# Side-chain replacements in a nanobody against a rhodanese-like protein

The target, a rhodanese-like domain-containing protein from Bacillota: MGIFSNLFNRTDINTAVEEYRNNPGAYLIDVRTGPEYEAGHIEGSINVPLHSIHFIVNHVRDIEAPLYVYCQSGARSGQATSMIKEMGFKNVKNIGGVNRYKGTLVR

The starting binder, a nanobody: QVQLVESGGGLVQPGGSLRLSCAASGFISSIISMGWYRQAPGKQRELVARFFDIDITIYADSVKGRFTISGDNAKNTVYLQMNSLKPEDTAVYYCNALELVIGPNVSLKSYWGQGTQVTVSS

The target site combines helical residues (Ile53 to Phe55, Val57, Asn58, Gln79, Met83, Glu86, Met87) with loop residues (Leu50, His51, Arg61 to Glu64, Gly88, Phe89). The nanobody meets it with all three CDR loops and some framework. Numbering is sequential along each chain, not an antibody scheme.

All structures and binding effects here are computed, not measured. Each mutant is built on, and compared with, the best design so far, called the incumbent. Replacements always refer to the binder.

## 1. I32Y + I102L

Ile32 in CDR1 rests on target His54, while Ile102 in CDR3 grazes target His51. The pair is predicted to be strongly deleterious. No reliable bound structure emerges. Tyrosine may be too bulky beside the histidine, though its effect is not isolated.

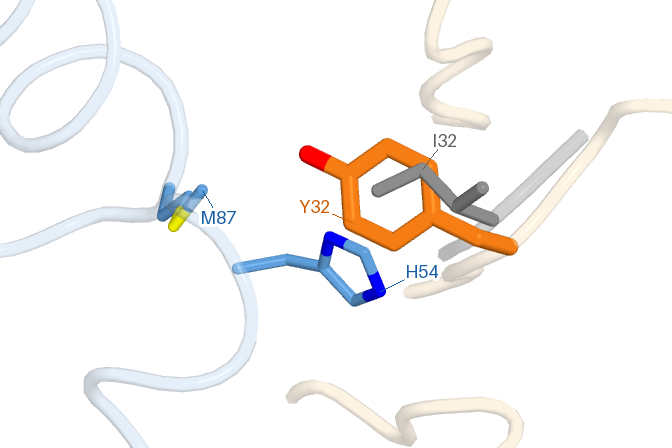
I32Y near target His54 and Met87, with the old side chain gray, the new one orange and target residues blue. Only one of the repeated predictions is pictured each time, with dashes for its possible hydrogen bonds; the text counts only contacts that most of the models share.

## 2. V106F + L108P

In CDR3, Val106 packs against target Leu50, His51 and Met83, and Leu108 against target Met83, Glu86 and Met87. Binding is predicted to diminish sharply, and the model cannot place the mutant confidently. Phenylalanine might crowd the first patch, while proline offers the second less surface and restricts the backbone.

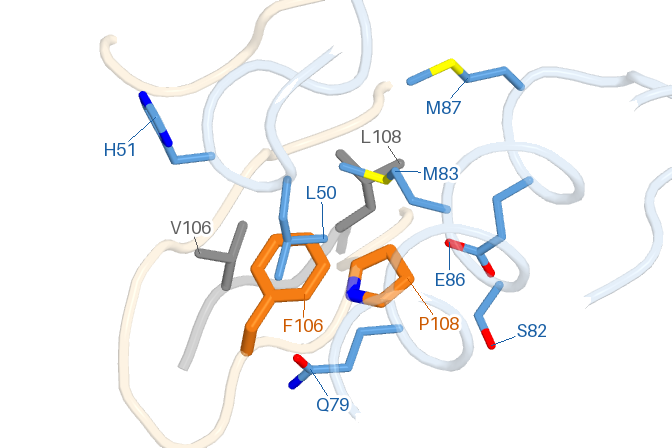
V106F + L108P with target Leu50, His51, Met83, Glu86 and Met87.

## 3. F52W + V106Y

Phe52 in CDR2 lies against target His54, Val57 and Met87; Val106 covers target Leu50, His51 and Met83. These replacements are predicted to diminish binding greatly. The complex becomes uncertain, perhaps because both add bulk where packing is already close.

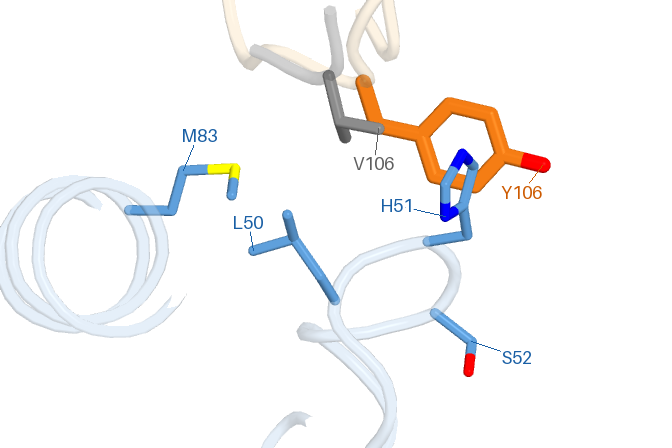
V106Y, overlaid on the earlier design's pose, near target Leu50, His51 and Met83.

## 4. I56F + L108V

Ile56 in CDR2 touches target Val57 and Arg61, and Leu108 contacts target Met83, Glu86 and Met87. The mutant is predicted to be highly deleterious, with no dependable docking. Valine may fall short of the methionines, or the new ring at 56 may fit poorly.

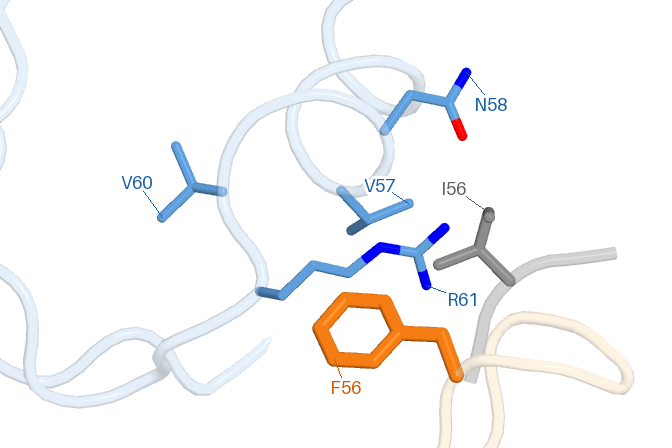
I56F beside target Val57, Asn58 and Arg61.

## 5. D53G + L98I + I102L

Asp53 in CDR2 hydrogen-bonds to target His54. In CDR3, Leu98 packs against target Glu86 and Met87, and Ile102 brushes target His51. Together the replacements are predicted to diminish binding severely, leaving the pose unresolved. Glycine may loosen CDR2, and isoleucine's branch near the backbone may disturb packing at 98.

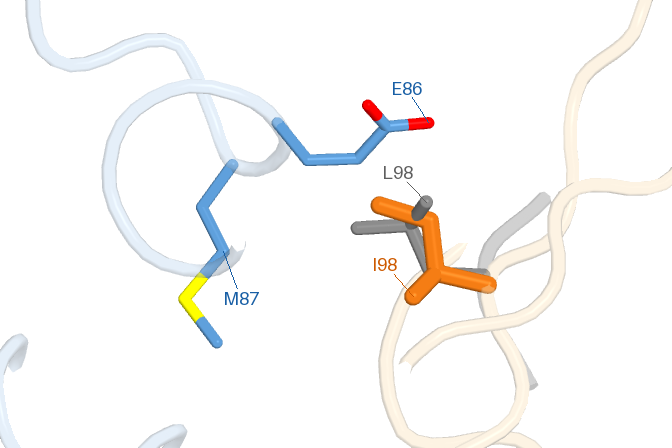
L98I next to target Glu86 and Met87.

## 6. F52N + I56V

Phe52 and Ile56 share target Val57, with the former also covering target His54 and Met87 and the latter target Arg61. A large deleterious effect is predicted. No convincing complex forms, plausibly because small, polar asparagine cannot substitute for a ring on this largely nonpolar surface.

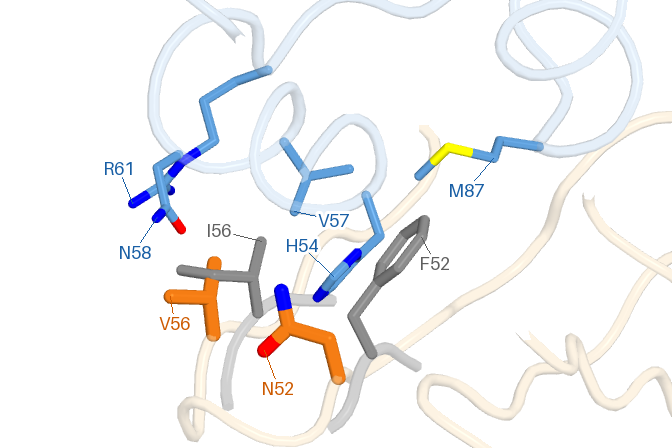
F52N + I56V with target His54, Val57, Arg61 and Met87.

## 7. I56P + L100N

Ile56 leans on target Val57 and Arg61, whereas Leu100 in CDR3 only skims target His51 and His54. This combination is predicted to diminish binding steeply, and the binder's placement is unclear. Proline could distort CDR2, or asparagine could remove nonpolar support within CDR3.

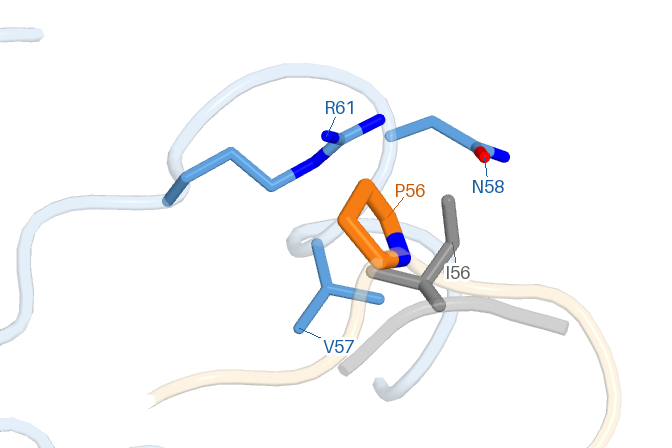
I56P, overlaid on the earlier design's pose, near target Val57, Asn58 and Arg61.

## 8. L98K + L108Y

Both leucines contact target Glu86 and Met87, and Leu108 also reaches target Met83. The pair is predicted to be deleterious, though less so than the preceding mutants. The pose is again unreliable. Burying a charge or a hydroxyl against methionine could be costly, even with a glutamate nearby.

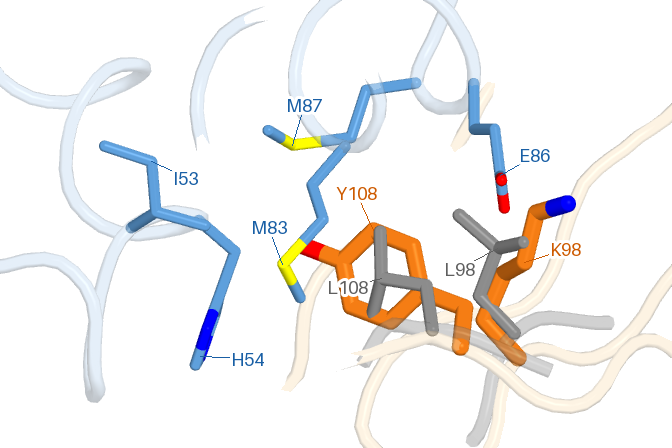
L98K + L108Y near target Met83, Glu86 and Met87.

## 9. I32V + F52L + L108V

Ile32 and Phe52 both meet target His54, Phe52 extends to target Val57 and Met87, and Leu108 covers target Met83, Glu86 and Met87. The triple replacement is predicted to be strongly deleterious, yielding no trustworthy structure. All three side chains shrink, suggesting that nonpolar character is insufficient without enough volume.

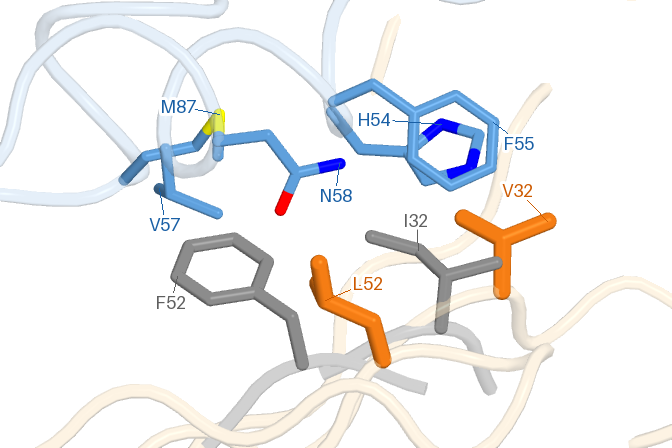
I32V + F52L with target His54, Val57 and Met87.

## 10. L108F + K109D

Leu108 sits on target Met83, Glu86 and Met87; its neighbor Lys109 makes no lasting target contact. The mutant is predicted to boost binding and becomes the incumbent.

Phe108 keeps the same partners, and Asp109 stays out of contact. Aromatic rings pack well against methionine, a likely explanation, although the charge reversal may contribute. The gain comes despite losing hydrogen bonds from binder Asp53 to target His54 and binder Ser110 to target Glu86, along with binder Leu98's packing on that glutamate.

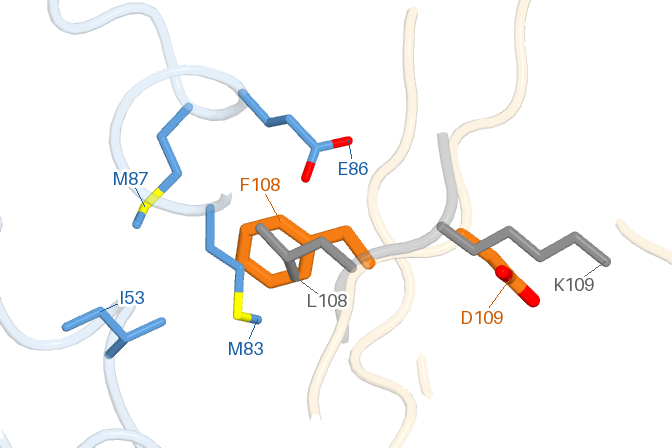
L108F + K109D near target Ile53, Met83, Glu86 and Met87.

## 11. I56V + F108G

Ile56 now touches target Val57, Asn58 and Arg61, while Phe108 covers target Met83, Glu86 and Met87. Binding is predicted to diminish drastically, with no settled pose. Glycine removes the entire side chain at 108, probably leaving the methionines uncovered.

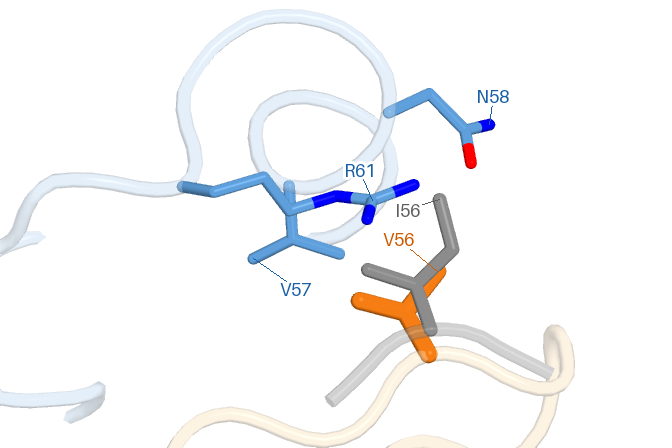
I56V against target Val57, Asn58 and Arg61.

## 12. I56L + N105Q

Ile56 contacts target Val57, Asn58 and Arg61, and Asn105 in CDR3 just reaches target Gln79. The replacements are predicted to be neutral, so the incumbent stays. Leu56 keeps target Val57 and Asn58 but loses Arg61, while the longer Gln105 packs against target Gln79. These changes may cancel, or both may matter little.

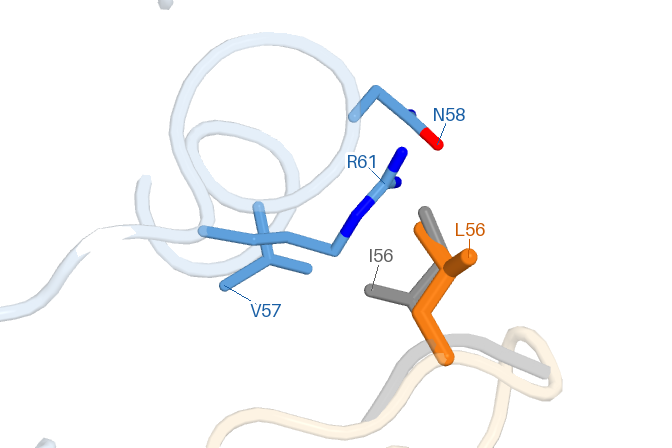
I56L beside target Val57, Asn58 and Arg61.

## 13. T57A + N105P + S107R

Each old residue makes only a glancing contact: Thr57 in CDR2 with target Arg61, Asn105 with target Gln79, and Ser107 in CDR3 with target Met83. The trio is predicted to be beneficial and is carried forward.

The contacts remain light, with Arg107 also brushing target Gln79, and binder Ile54 loses its packing on target Val57. None of this explains the gain. Proline might stiffen CDR3 in a suitable shape, but it is not tested alone.

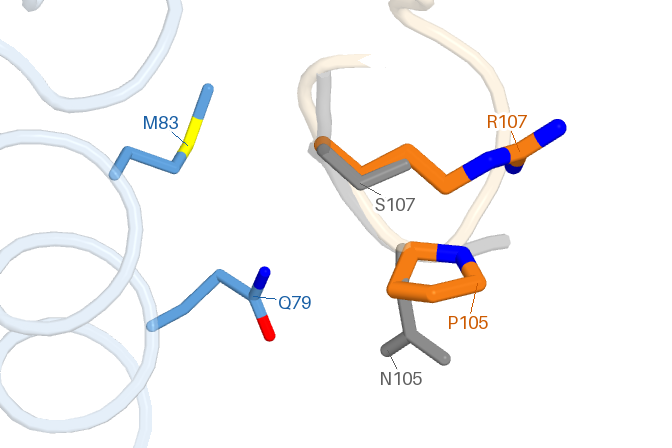
N105P + S107R near target Gln79 and Met83.

## 14. F52E + L98R

Phe52 rests on target Val57 and Met87, and Leu98 on the same methionine. This mutant is predicted to be severely deleterious. The model finds no credible arrangement, probably because two charged groups now face a nonpolar patch that cannot compensate them for lost water.

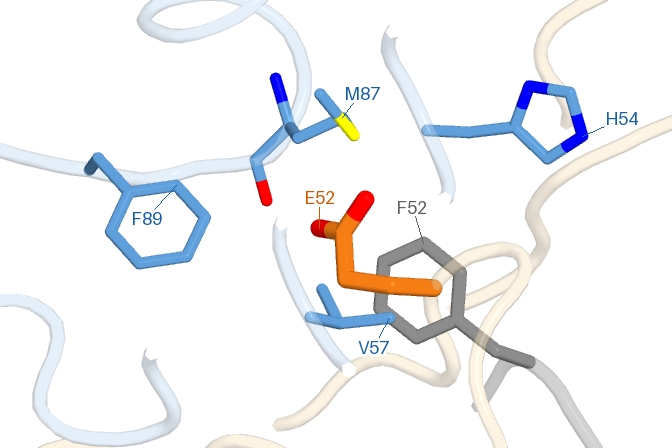
F52E, overlaid on the earlier design's pose, with target His54, Val57, Met87 and Phe89.

## 15. I32V + D53T

Ile32 packs against target His54, while Asp53 no longer has a steady target partner. The pair is predicted to boost binding, making it the new incumbent.

Val32 retains the histidine contact and Thr53 gains none, so the contacts offer no clear explanation. Removing an unpaired charge near the interface might help. Valine's acceptance here points toward F52L or L108V as the trouble in mutant 9.

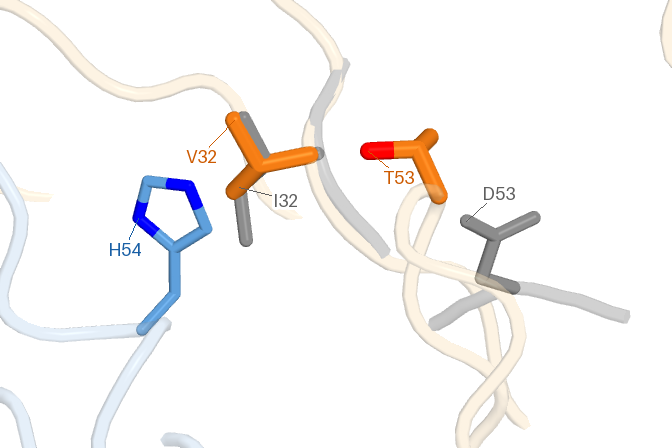
I32V + D53T near target His54.

## 16. I56V + I102L

Ile56 meets target Val57, Asn58 and Arg61, and Ile102 now packs against target His51. The effect is predicted to be neutral, and neither replacement is kept.

Val56 holds target Val57 and Arg61 but gives up Asn58, while Leu102 preserves the histidine contact. This tolerance suggests that their companion replacements drove the losses in mutants 1, 5, 6 and 11, although the background has since changed.

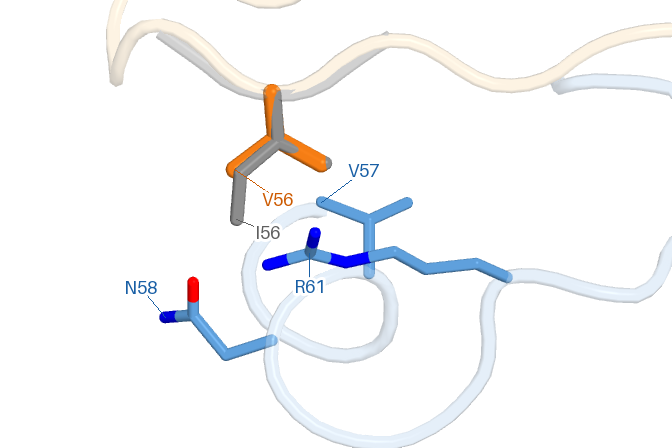
I56V with target Val57, Asn58 and Arg61.

## 17. L100V + V106R + F108P

Leu100 lightly touches target His51, His54 and Met83. Val106 packs against target Leu50, His51 and Met83, and its backbone hydrogen-bonds to target Gln79. Phe108 spans target Ile53, Met83, Glu86 and Met87. The mutant is predicted to diminish binding greatly, and its pose is undetermined. Adding a long, charged side chain while removing the aromatic ring probably disrupts CDR3's nonpolar face.

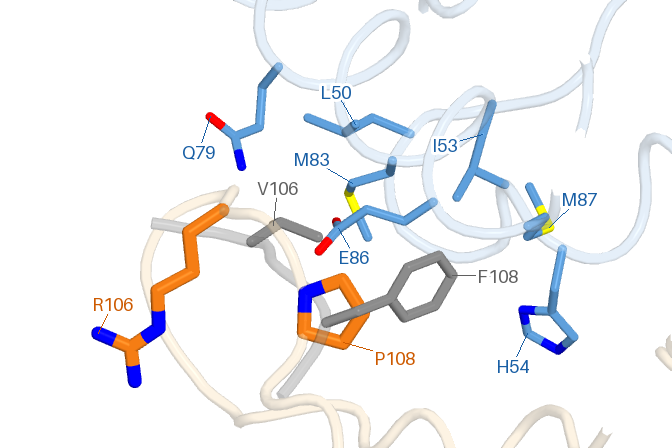
V106R + F108P, overlaid on the earlier design's pose, near target Leu50, Ile53, Met83 and Met87.

## 18. R50S + L98V

Arg50 in CDR2 packs against target Met87 and hydrogen-bonds to its backbone; Leu98 touches the same residue. Shortening both is predicted to be strongly deleterious, with no reliable complex. Serine probably cannot reach that backbone, and valine may leave a gap beside the methionine.

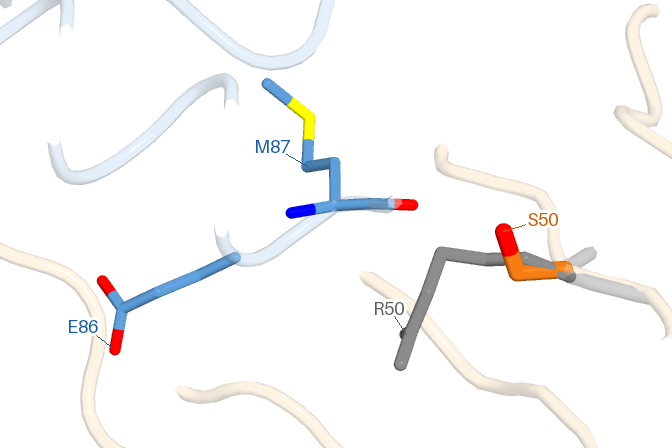
R50S, overlaid on the earlier design's pose, near target Glu86 and Met87.

## What the target wants

The best design is mutant 15, carrying I32V + D53T + T57A + N105P + S107R + L108F + K109D. It is predicted to bind far better than the start, with a confidently modelled interface.

Its sequence: QVQLVESGGGLVQPGGSLRLSCAASGFISSIVSMGWYRQAPGKQRELVARFFTIDIAIYADSVKGRFTISGDNAKNTVYLQMNSLKPEDTAVYYCNALELVIGPPVRFDSYWGQGTQVTVSS

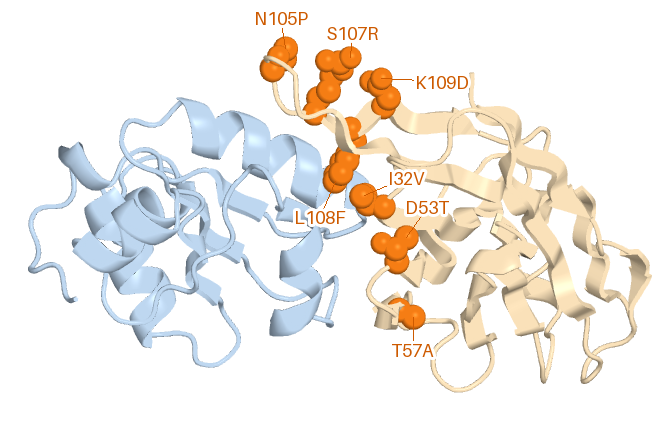
The final complex, with the target pale blue, the binder pale orange and side chains that differ from the start as orange spheres.

The predictions favor close nonpolar packing around target Met83, Met87 and Val57. On the binder, that means phenylalanine at 52 and 108, leucine at 98 and compact valine at 106. Arg50 and framework Tyr37 add hydrogen bonds to the backbone of target Met87 and Glu86, respectively. Binder Leu47, Ile54 and Ile58, never varied, extend the packing over target Phe55, Ile63 and Phe89.

The edges appear more forgiving: valine or isoleucine at binder position 32, either of these or leucine at 56, and isoleucine or leucine at 102. The predicted gains all include replacements at positions with little or no target contact, so these deserve exploration. Binder Asp61 remains near target Asp62 and Glu64, an untested possible repulsion.

Since every replacement comes in combination, individual effects remain inferences. With that caution, the predictions disfavor charge at binder positions 52, 98 and 106, shrinking 50, 52, 98 or 108, larger rings at 32, 52 or 106, and proline at 56 or 108.